# Reading the interface between a minibinder and a YCII-related protein

Target, a YCII-related domain-containing protein from Alphaproteobacteria (possibly one domain of it): MAFFTMHCHHHPDKDEARDAVRPTHREWVKSGGNGLASVLIGSAFLHDDGSPAGHWGILEADTRENAQSFAEGDPFNKNGIVERIQITALPDGFQAHRITERMSG

Starting design, a 68-residue minibinder: MFDEFDFDDFEDQFEFARNFFRRYMSPDEFDVDRYSEDQLAMLLYAFIASENPRQAEQFLEIFEEFME

Here is the predicted structure of the unmutated complex.
């Protein structure tokens, strides 16, 4: 098991699409992508002007490939909202235990 | 997204990590007041790690005690 940070950058002008897809996106996160990953924490993040820029999270997964599959399988990505996915491994010293309550099971 | 992370401001500002997340995360999804500054520093490292690996390494050196 390893920890990853995931940045999913959204296309501009997707407010209506995000609203429509958000319930299924939240179910995907809650299930850890049907078991591909465990989501420690996540949030939508913003541009400097306050407009939606994307979503971010910290994942525990067996492999980087599973973390990538988690990000790619997200309904936001499947519905064309995501422009770019970045997955970066976190170092062994990352103190994941400081997150005491995860977003997924 | 922020253009570049300025570690000089981080060292000089009380609660820099909390103010960063308050500005850049959706308040509907992220409650910055739920976490200590130590937790937020750890999360900030994770947030910047893919955007600028060099700045992420500099961040770790400043906050080594928080990552221990």
């Amino acid at each position: 098991m390893a920890f990853f940070t995931m940045h999913c950058h959204h296309h501009p002008d997707k407010d209506e699409a995000r609203d429509a897809v958000r319930p299924t996106h939240r179910e995907w996160v809650k299930s850890g992508g049907n078991g591909l990953a465990s989501v420690l924490i996540g949030s939508a993040f913003l541009h400097d002007d306050g407009s939606p820029a994307g979503h971010w999270g910290i994942l525990e997964a067996d492999t980087r490939e599973n973390a990538q599959s988690f990000a790619e399988g997200d309904p936001f990505n499947k519905n064309g909202i995501v422009e770019r996915i970045q997955i970066t491994a976190l170092p062994d010293g990352f103190q994941a235990h400081r997150i005491t309550e995860r977003m997924s099971g | 997204m922020f253009d570049e992370f300025d570690f000089d401001d981080f060292e000089d500002q009380f609660e820099f990590a909390r103010n960063f997340f308050r500005r850049y995360m959706s308040p509907d999804e992220f409650d910055v007041d739920r976490y200590s500054e130590d937790q937020l520093a750890m999360l900030l490292y994770a947030f910047i790690a893919s955007e600028n690996p060099r700045q992420a390494e500099q961040f770790l050196e400043i906050f080594e005690e928080f990552m221990e």

The site on the target centres on strand residues, including H7, I41, S43, F45, W56, I58 and T88, bordered by loops carrying L90, P91, F94 and I99. The binder meets it mainly with helix 2, the end of helix 1 and the loop between them.

All structures and effects described here are model predictions, untested by experiment. Each trial starts from the best design so far and is compared with it. Substitutions are always in the binder, and are carried forward only where stated.

## Helix 2 and the loop before it

Q: In trial 1, what do Y45F and A49Y do in helix 2?

A: The pair is predicted to be beneficial, and both are carried forward. Binder A49 only grazes target T5 and T88, whereas tyrosine lies against target T88, L90 and P91. At binder position 45, phenylalanine keeps target P91 and trades L90 for F94. The rings probably cover this largely nonpolar patch more fully, though neither substitution can be credited alone.

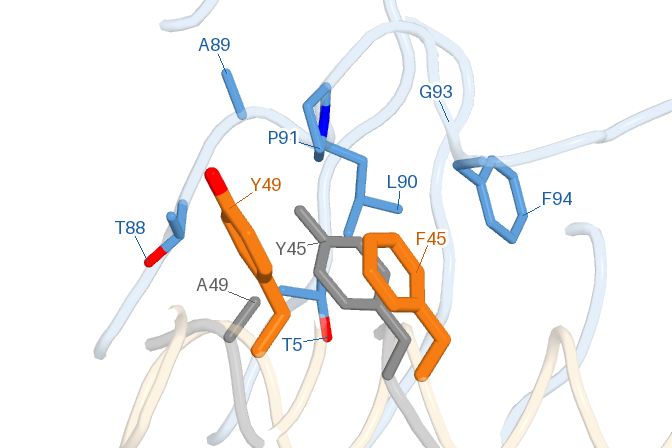
Y45F and A49Y near target T88, L90, P91 and F94, with old side chains in gray, new ones in orange and target residues in blue. The close-ups each come from a single predicted structure, whose polar contacts are dashed; the description keeps to bonds found in a majority of the models.

Q: Trial 2 combines S26W, A46N and E57K. How does the complex respond?

A: It is predicted to be strongly destabilized. Binder N46 still touches target I58, L90 and F94, but its backbone hydrogen bond to target T5 is gone. Binder W26 adds contact with target R22, and position 57 makes no lasting contact before or after. A polar amide in nonpolar surroundings is a plausible cause, although the trial does not isolate it.

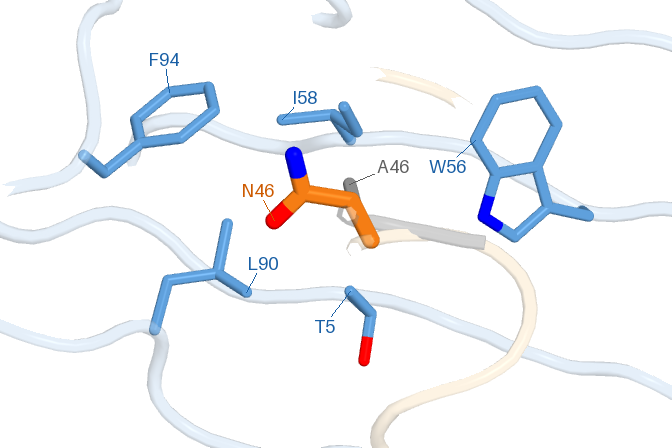
A46N among target T5, I58, L90 and F94.

Q: What follows from the loop substitutions M25F and N52D in trial 3?

A: Predicted affinity decreases. Binder F25 keeps methionine's contacts with target F45 and W56 and adds S43, while position 52 stays clear of the target. Elsewhere, binder L43 leaves target W56, and the backbone of binder helix 2 loses hydrogen bonds to target T5 and H7. The rigid ring may be unsettling its neighbours, but N52D could also contribute.

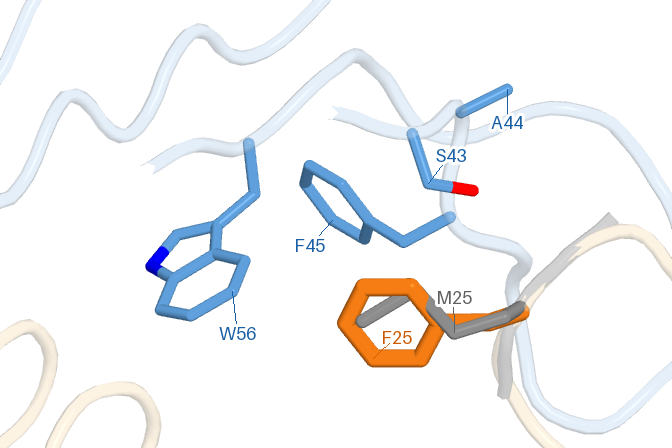
M25F beside target S43, F45 and W56.

## The surface around target L90

Q: Trial 4 makes Y49M alone. What is the effect?

A: The substitution is predicted to be deleterious. Methionine retains target T88 and L90 but not P91, and binder L60 loses touch with target G93. Aromatic rings often stack well against proline, so a flexible chain is probably a poorer cover for this patch.

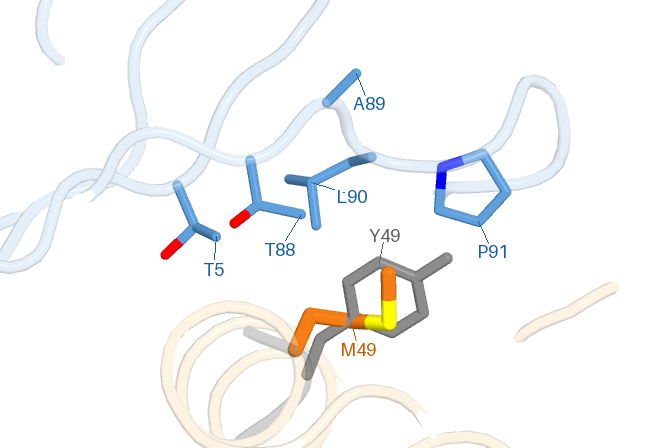
Y49M next to target T88, L90 and P91.

Q: How does the design fare with Y35F and Y49A in trial 5?

A: It is less likely to bind, by the model. Binder position 35 rests against target I41 with or without its hydroxyl. Binder A49, however, only brushes target T88 and L90 and misses P91. The lost ring looks like the main cost, in keeping with trial 4.

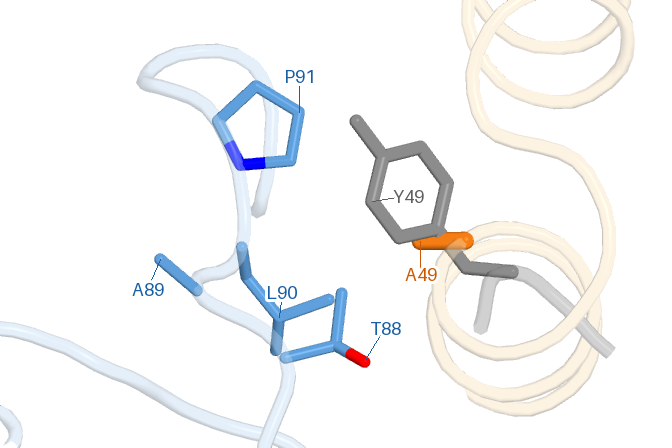
Y49A facing target T88, L90 and P91.

Q: Trial 6 pairs A46N with E51Q. What happens?

A: Predicted affinity falls sharply. Binder Q51 forms a hydrogen bond to target H7, where glutamate only skimmed target H9 and Q86. Binder N46 again loses the backbone bond to target T5, and binder F45 and L43 part from target P91 and W56, respectively. The similar result with different companions in trial 2 points toward A46N as the problem.

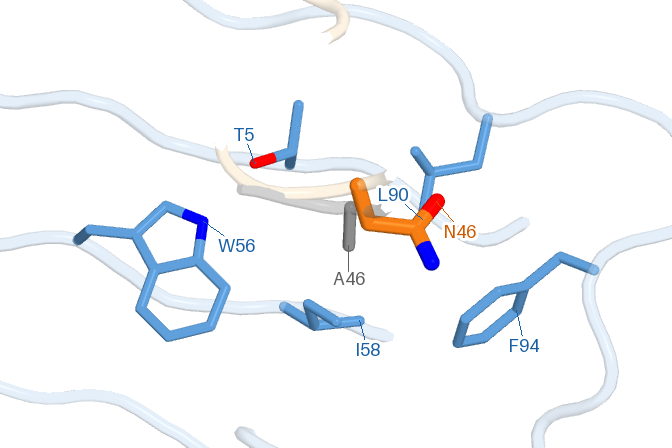
A46N with target T5, W56, I58, L90 and F94.

Q: What does A46F do by itself in trial 7?

A: It is predicted to be highly deleterious. Phenylalanine keeps target I58, L90 and F94 and reaches A96 and I99 as well. Yet the backbone bond to target T5 disappears, along with the salt bridge from binder D38 to target R98. Since a nonpolar replacement also fares badly, size seems to matter here: alanine probably lets the helix sit close to the target.

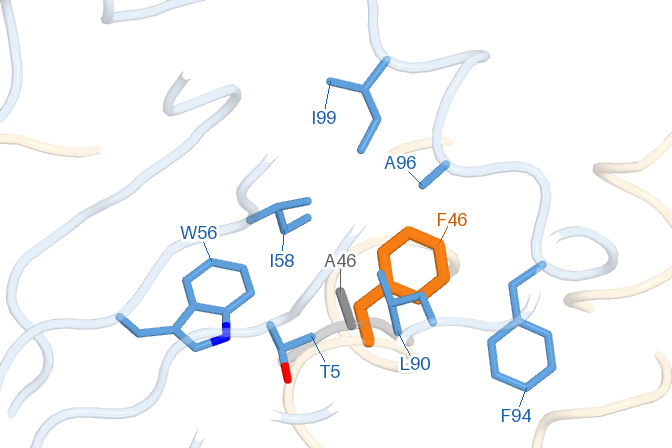
A46F among target I58, L90, F94, A96 and I99.

Q: In trial 8, how do R34K and Y49I affect the complex?

A: They are predicted to destabilize it. In the binder's loop, K34 does not maintain arginine's salt bridge with target E101. Binder I49, shorter than tyrosine and branched, touches target L90 but neither T88 nor P91. Either loss could matter, and the second resembles the other replacements of Y49.

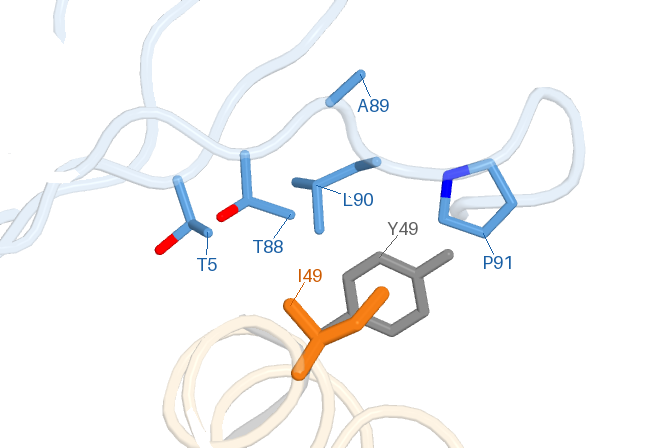
Y49I near target T88, L90 and P91.

## The strands around target A44 and T88

Q: Trial 9 introduces S26E and E57R. What is the outcome?

A: The pair is predicted to be neutral and is not kept. Binder E26 preserves the backbone-to-backbone hydrogen bond with target A44 and adds contact with target L46. Position 57, in binder helix 3, still has no stable partner on the target. Position 26 appears to work mainly through its backbone, which may leave some freedom in the side chain.

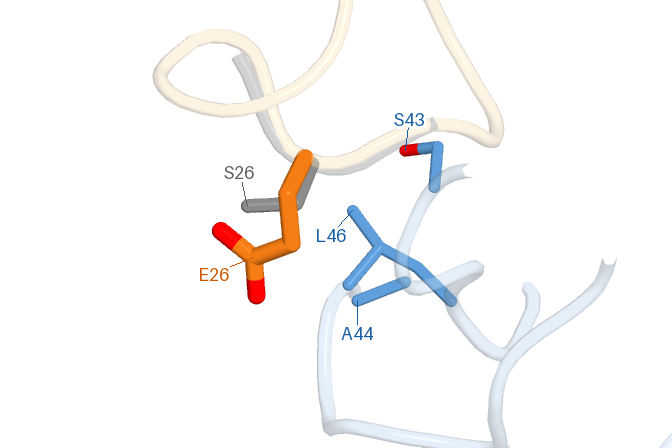
S26E alongside target S43, A44 and L46.

Q: What is the effect of M25Y in trial 10?

A: By the model, the design is much less likely to bind. Tyrosine keeps target F45 and W56 and adds S43, as phenylalanine did. Again binder L43 leaves target W56, and binder A46 loses its backbone bond to target T5. The ring may crowd this arrangement, and its hydroxyl may be costly to bury.

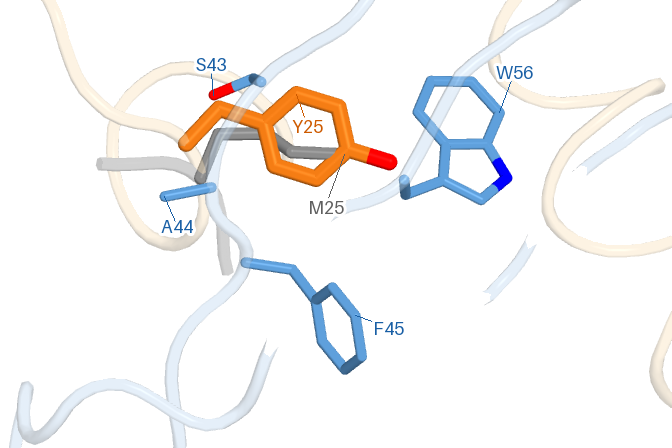
M25Y against target S43, F45 and W56.

Q: How do E29L and S50T perform in trial 11?

A: Together they lower predicted affinity. Binder L29 still touches target A44, but cannot make glutamate's salt bridge to target R22 or its hydrogen bond to the A44 backbone. In helix 2, binder T50 swaps a hydrogen bond with target H7 for one with T88. Losing the loop's polar links is a reasonable explanation, though the two effects are not separated.

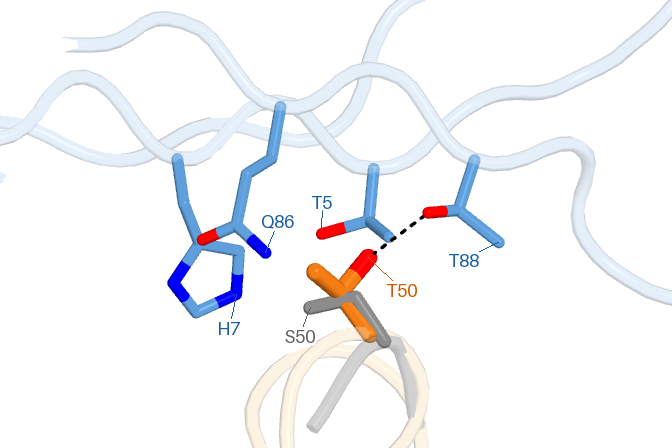
S50T near target H7, Q86 and T88.

Q: Trial 12 makes A46Y and Y49F. What do they do?

A: A large destabilization of the complex is predicted. Binder Y46 loses target I58 and the backbone bond to T5, lying instead against target L90, P91 and F94. Binder F49 retains only target T88, and binder F45 loses target P91 and F94. The bulky residue at 46 seems to displace the neighbouring rings, so the trial says little about Y49F itself.

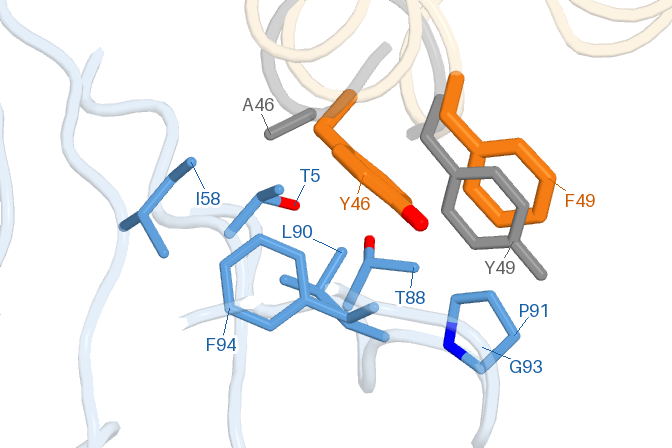
A46Y and Y49F with target I58, T88, L90, P91 and F94.

## Along helix 2, between target R98 and H7

Q: What comes of Q39W in trial 13?

A: It is predicted to be deleterious. Tryptophan keeps a hydrogen bond to the backbone of target R98 and adds contact with target I41 and I99. Meanwhile binder L43 loses target I99, and binder E29 loses its salt bridge to target R22. The large ring may be competing with binder L43 for the same surface.

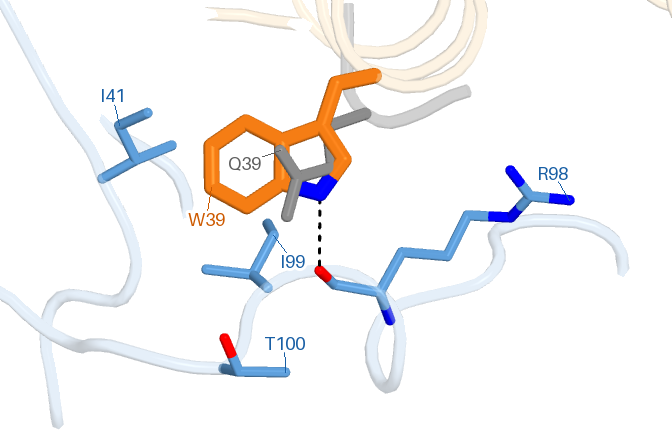
Q39W beside target I41, R98 and I99.

Q: Trial 14 makes F47Y. How does the design respond?

A: Predicted affinity increases, and F47Y joins the best design so far. Tyrosine keeps the backbone hydrogen bond to target H7 and the contacts with target H7 and W56. Contact with target F45 drops out, as does the salt bridge from binder R34 to target E101. The new hydroxyl shows no bond to the target, so the contacts do not explain the gain.

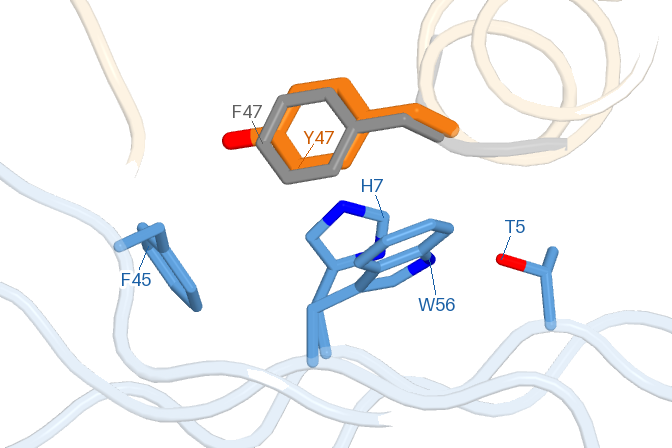
F47Y near target H7, F45 and W56.

Q: In trial 15, what does Q39E do?

A: It is predicted to be strongly deleterious. Binder Q39 touches target R98 and hydrogen-bonds to its backbone, whereas glutamate bonds to target T100 instead. Glutamine and tryptophan can both donate a hydrogen bond to a backbone carbonyl, but a charged carboxylate cannot. That difference may explain why this small change costs more than Q39W.

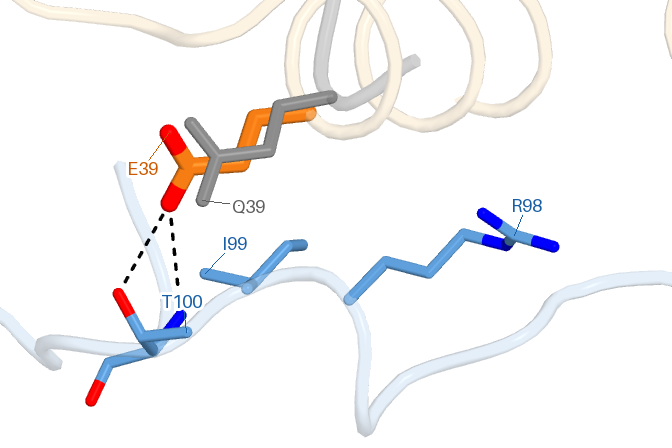
Q39E by target R98, I99 and T100.

## The loop over target F45 and W56

Q: What results from M25F with Y49A in trial 16?

A: Predicted affinity drops steeply. Binder F25 contacts target S43, F45 and W56, while binder L43 and F21 both leave W56. Binder A49 touches target P91 but gives up T88 and L90. The design probably suffers both from disturbance around target W56 and from the missing ring at binder position 49.

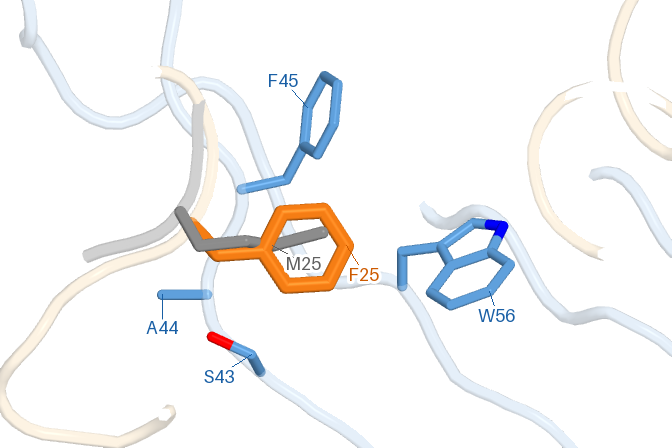
M25F with target S43, A44, F45 and W56.

Q: Trial 17 combines M25F, L43I and A56G. How do they fare?

A: They are predicted to stabilize the complex, and all three are carried forward. Binder F25 makes the same contacts as in earlier trials, but binder I43 stays against target I41 and W56, while giving up I99. Binder F20 and Y24 gain contact with target F45, and the backbone of binder S26 bonds to target S43. Position 56, in binder helix 3, remains off the interface.

Leucine at binder position 43 lost target W56 whenever position 25 was aromatic, so isoleucine may fit better beside the ring. This is an inference, since neither L43I nor A56G is tried alone.

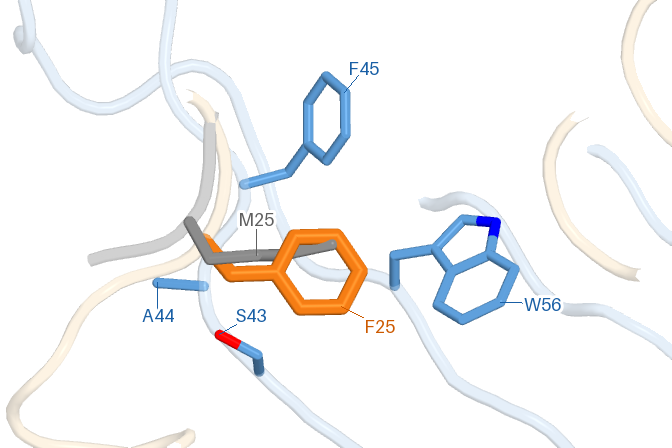
M25F facing target S43, F45 and W56.

Q: What do F25N, M42L and S50L do in trial 18?

A: They make the design far less likely to bind, by the model. Binder N25 hydrogen-bonds to target S43 and W56, but target F45 loses its contacts with binder positions 20, 24 and 25. Binder L42 adds target I99, while binder L50 gains target H7 but loses T88 and the backbone bond to Q86. Uncovering target F45 is a likely cost, although the other substitutions may share responsibility.

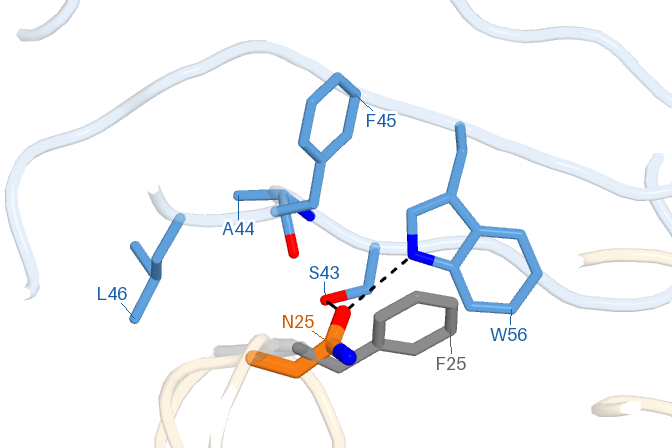
F25N near target S43, F45 and W56.

Q: In trial 19, what is the effect of F25Q with Y35F?

A: The pair is predicted to destabilize the complex severely. Binder F35 keeps tyrosine's contact with target I41. Binder Q25 bonds to target S43 and W56 and lies against W56, but the same contacts with target F45 vanish as in trial 18. Both trials suggest that hydrogen bonds from an amide here are a poor exchange for nonpolar contact.

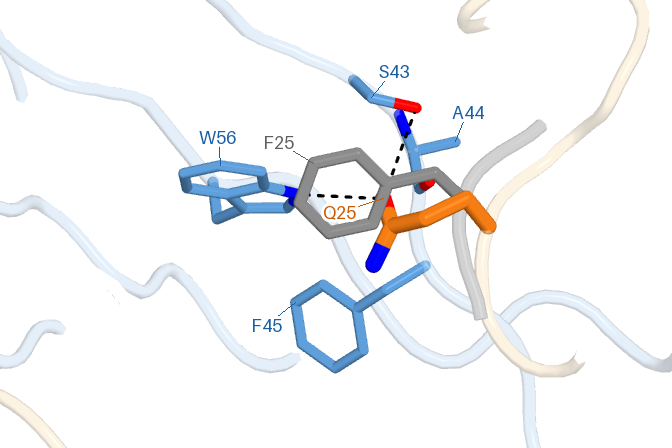
F25Q beside target S43, F45 and W56.

## The whole interface

The best design overall comes from trial 17 and carries M25F, L43I, Y45F, F47Y, A49Y and A56G. It is predicted to bind much better than the starting design, and its interface is modelled with confidence.

Final design: MFDEFDFDDFEDQFEFARNFFRRYFSPDEFDVDRYSEDQLAMILFAYIYSENPRQGEQFLEIFEEFME

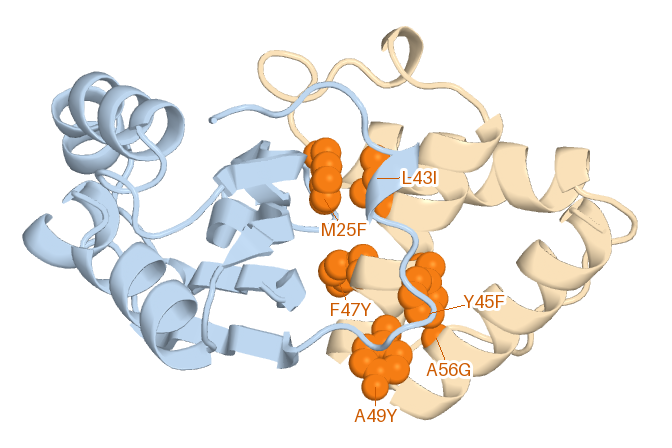
The whole final complex, with the target in pale blue, the binder in pale orange and the side chains that differ from the start as orange spheres.

## What this target wants from a binder

The predictions favor nonpolar cover over two areas of the target. Around target F45 and W56, they favor binder Y47 and a nonpolar residue at position 25: methionine alongside L43, or better, phenylalanine in the design that also has I43 and G56. Across target T88, P91 and F94, they favor the rings of binder F45 and Y49. Between these areas, binder position 46 does best as alanine, close against target W56, I58, L90 and F94.

At the edges, the favored design keeps polar links. The backbones of binder Y24 and S26 pair with target L46 and A44, and binder Q39 bonds to the backbone of target R98. Binder R23, E29 and D38 form salt bridges with target D48, R26 and R98, respectively.

The predictions argue against larger residues at binder position 46, non-aromatic ones at 49, and glutamate or tryptophan at 39. They also disfavor tyrosine at 25 alongside L43 and, from combined substitutions only, an amide at 25. Extra contacts are not enough, as A46F and Q39W suggest: a new side chain should also leave its neighbours seated on the target.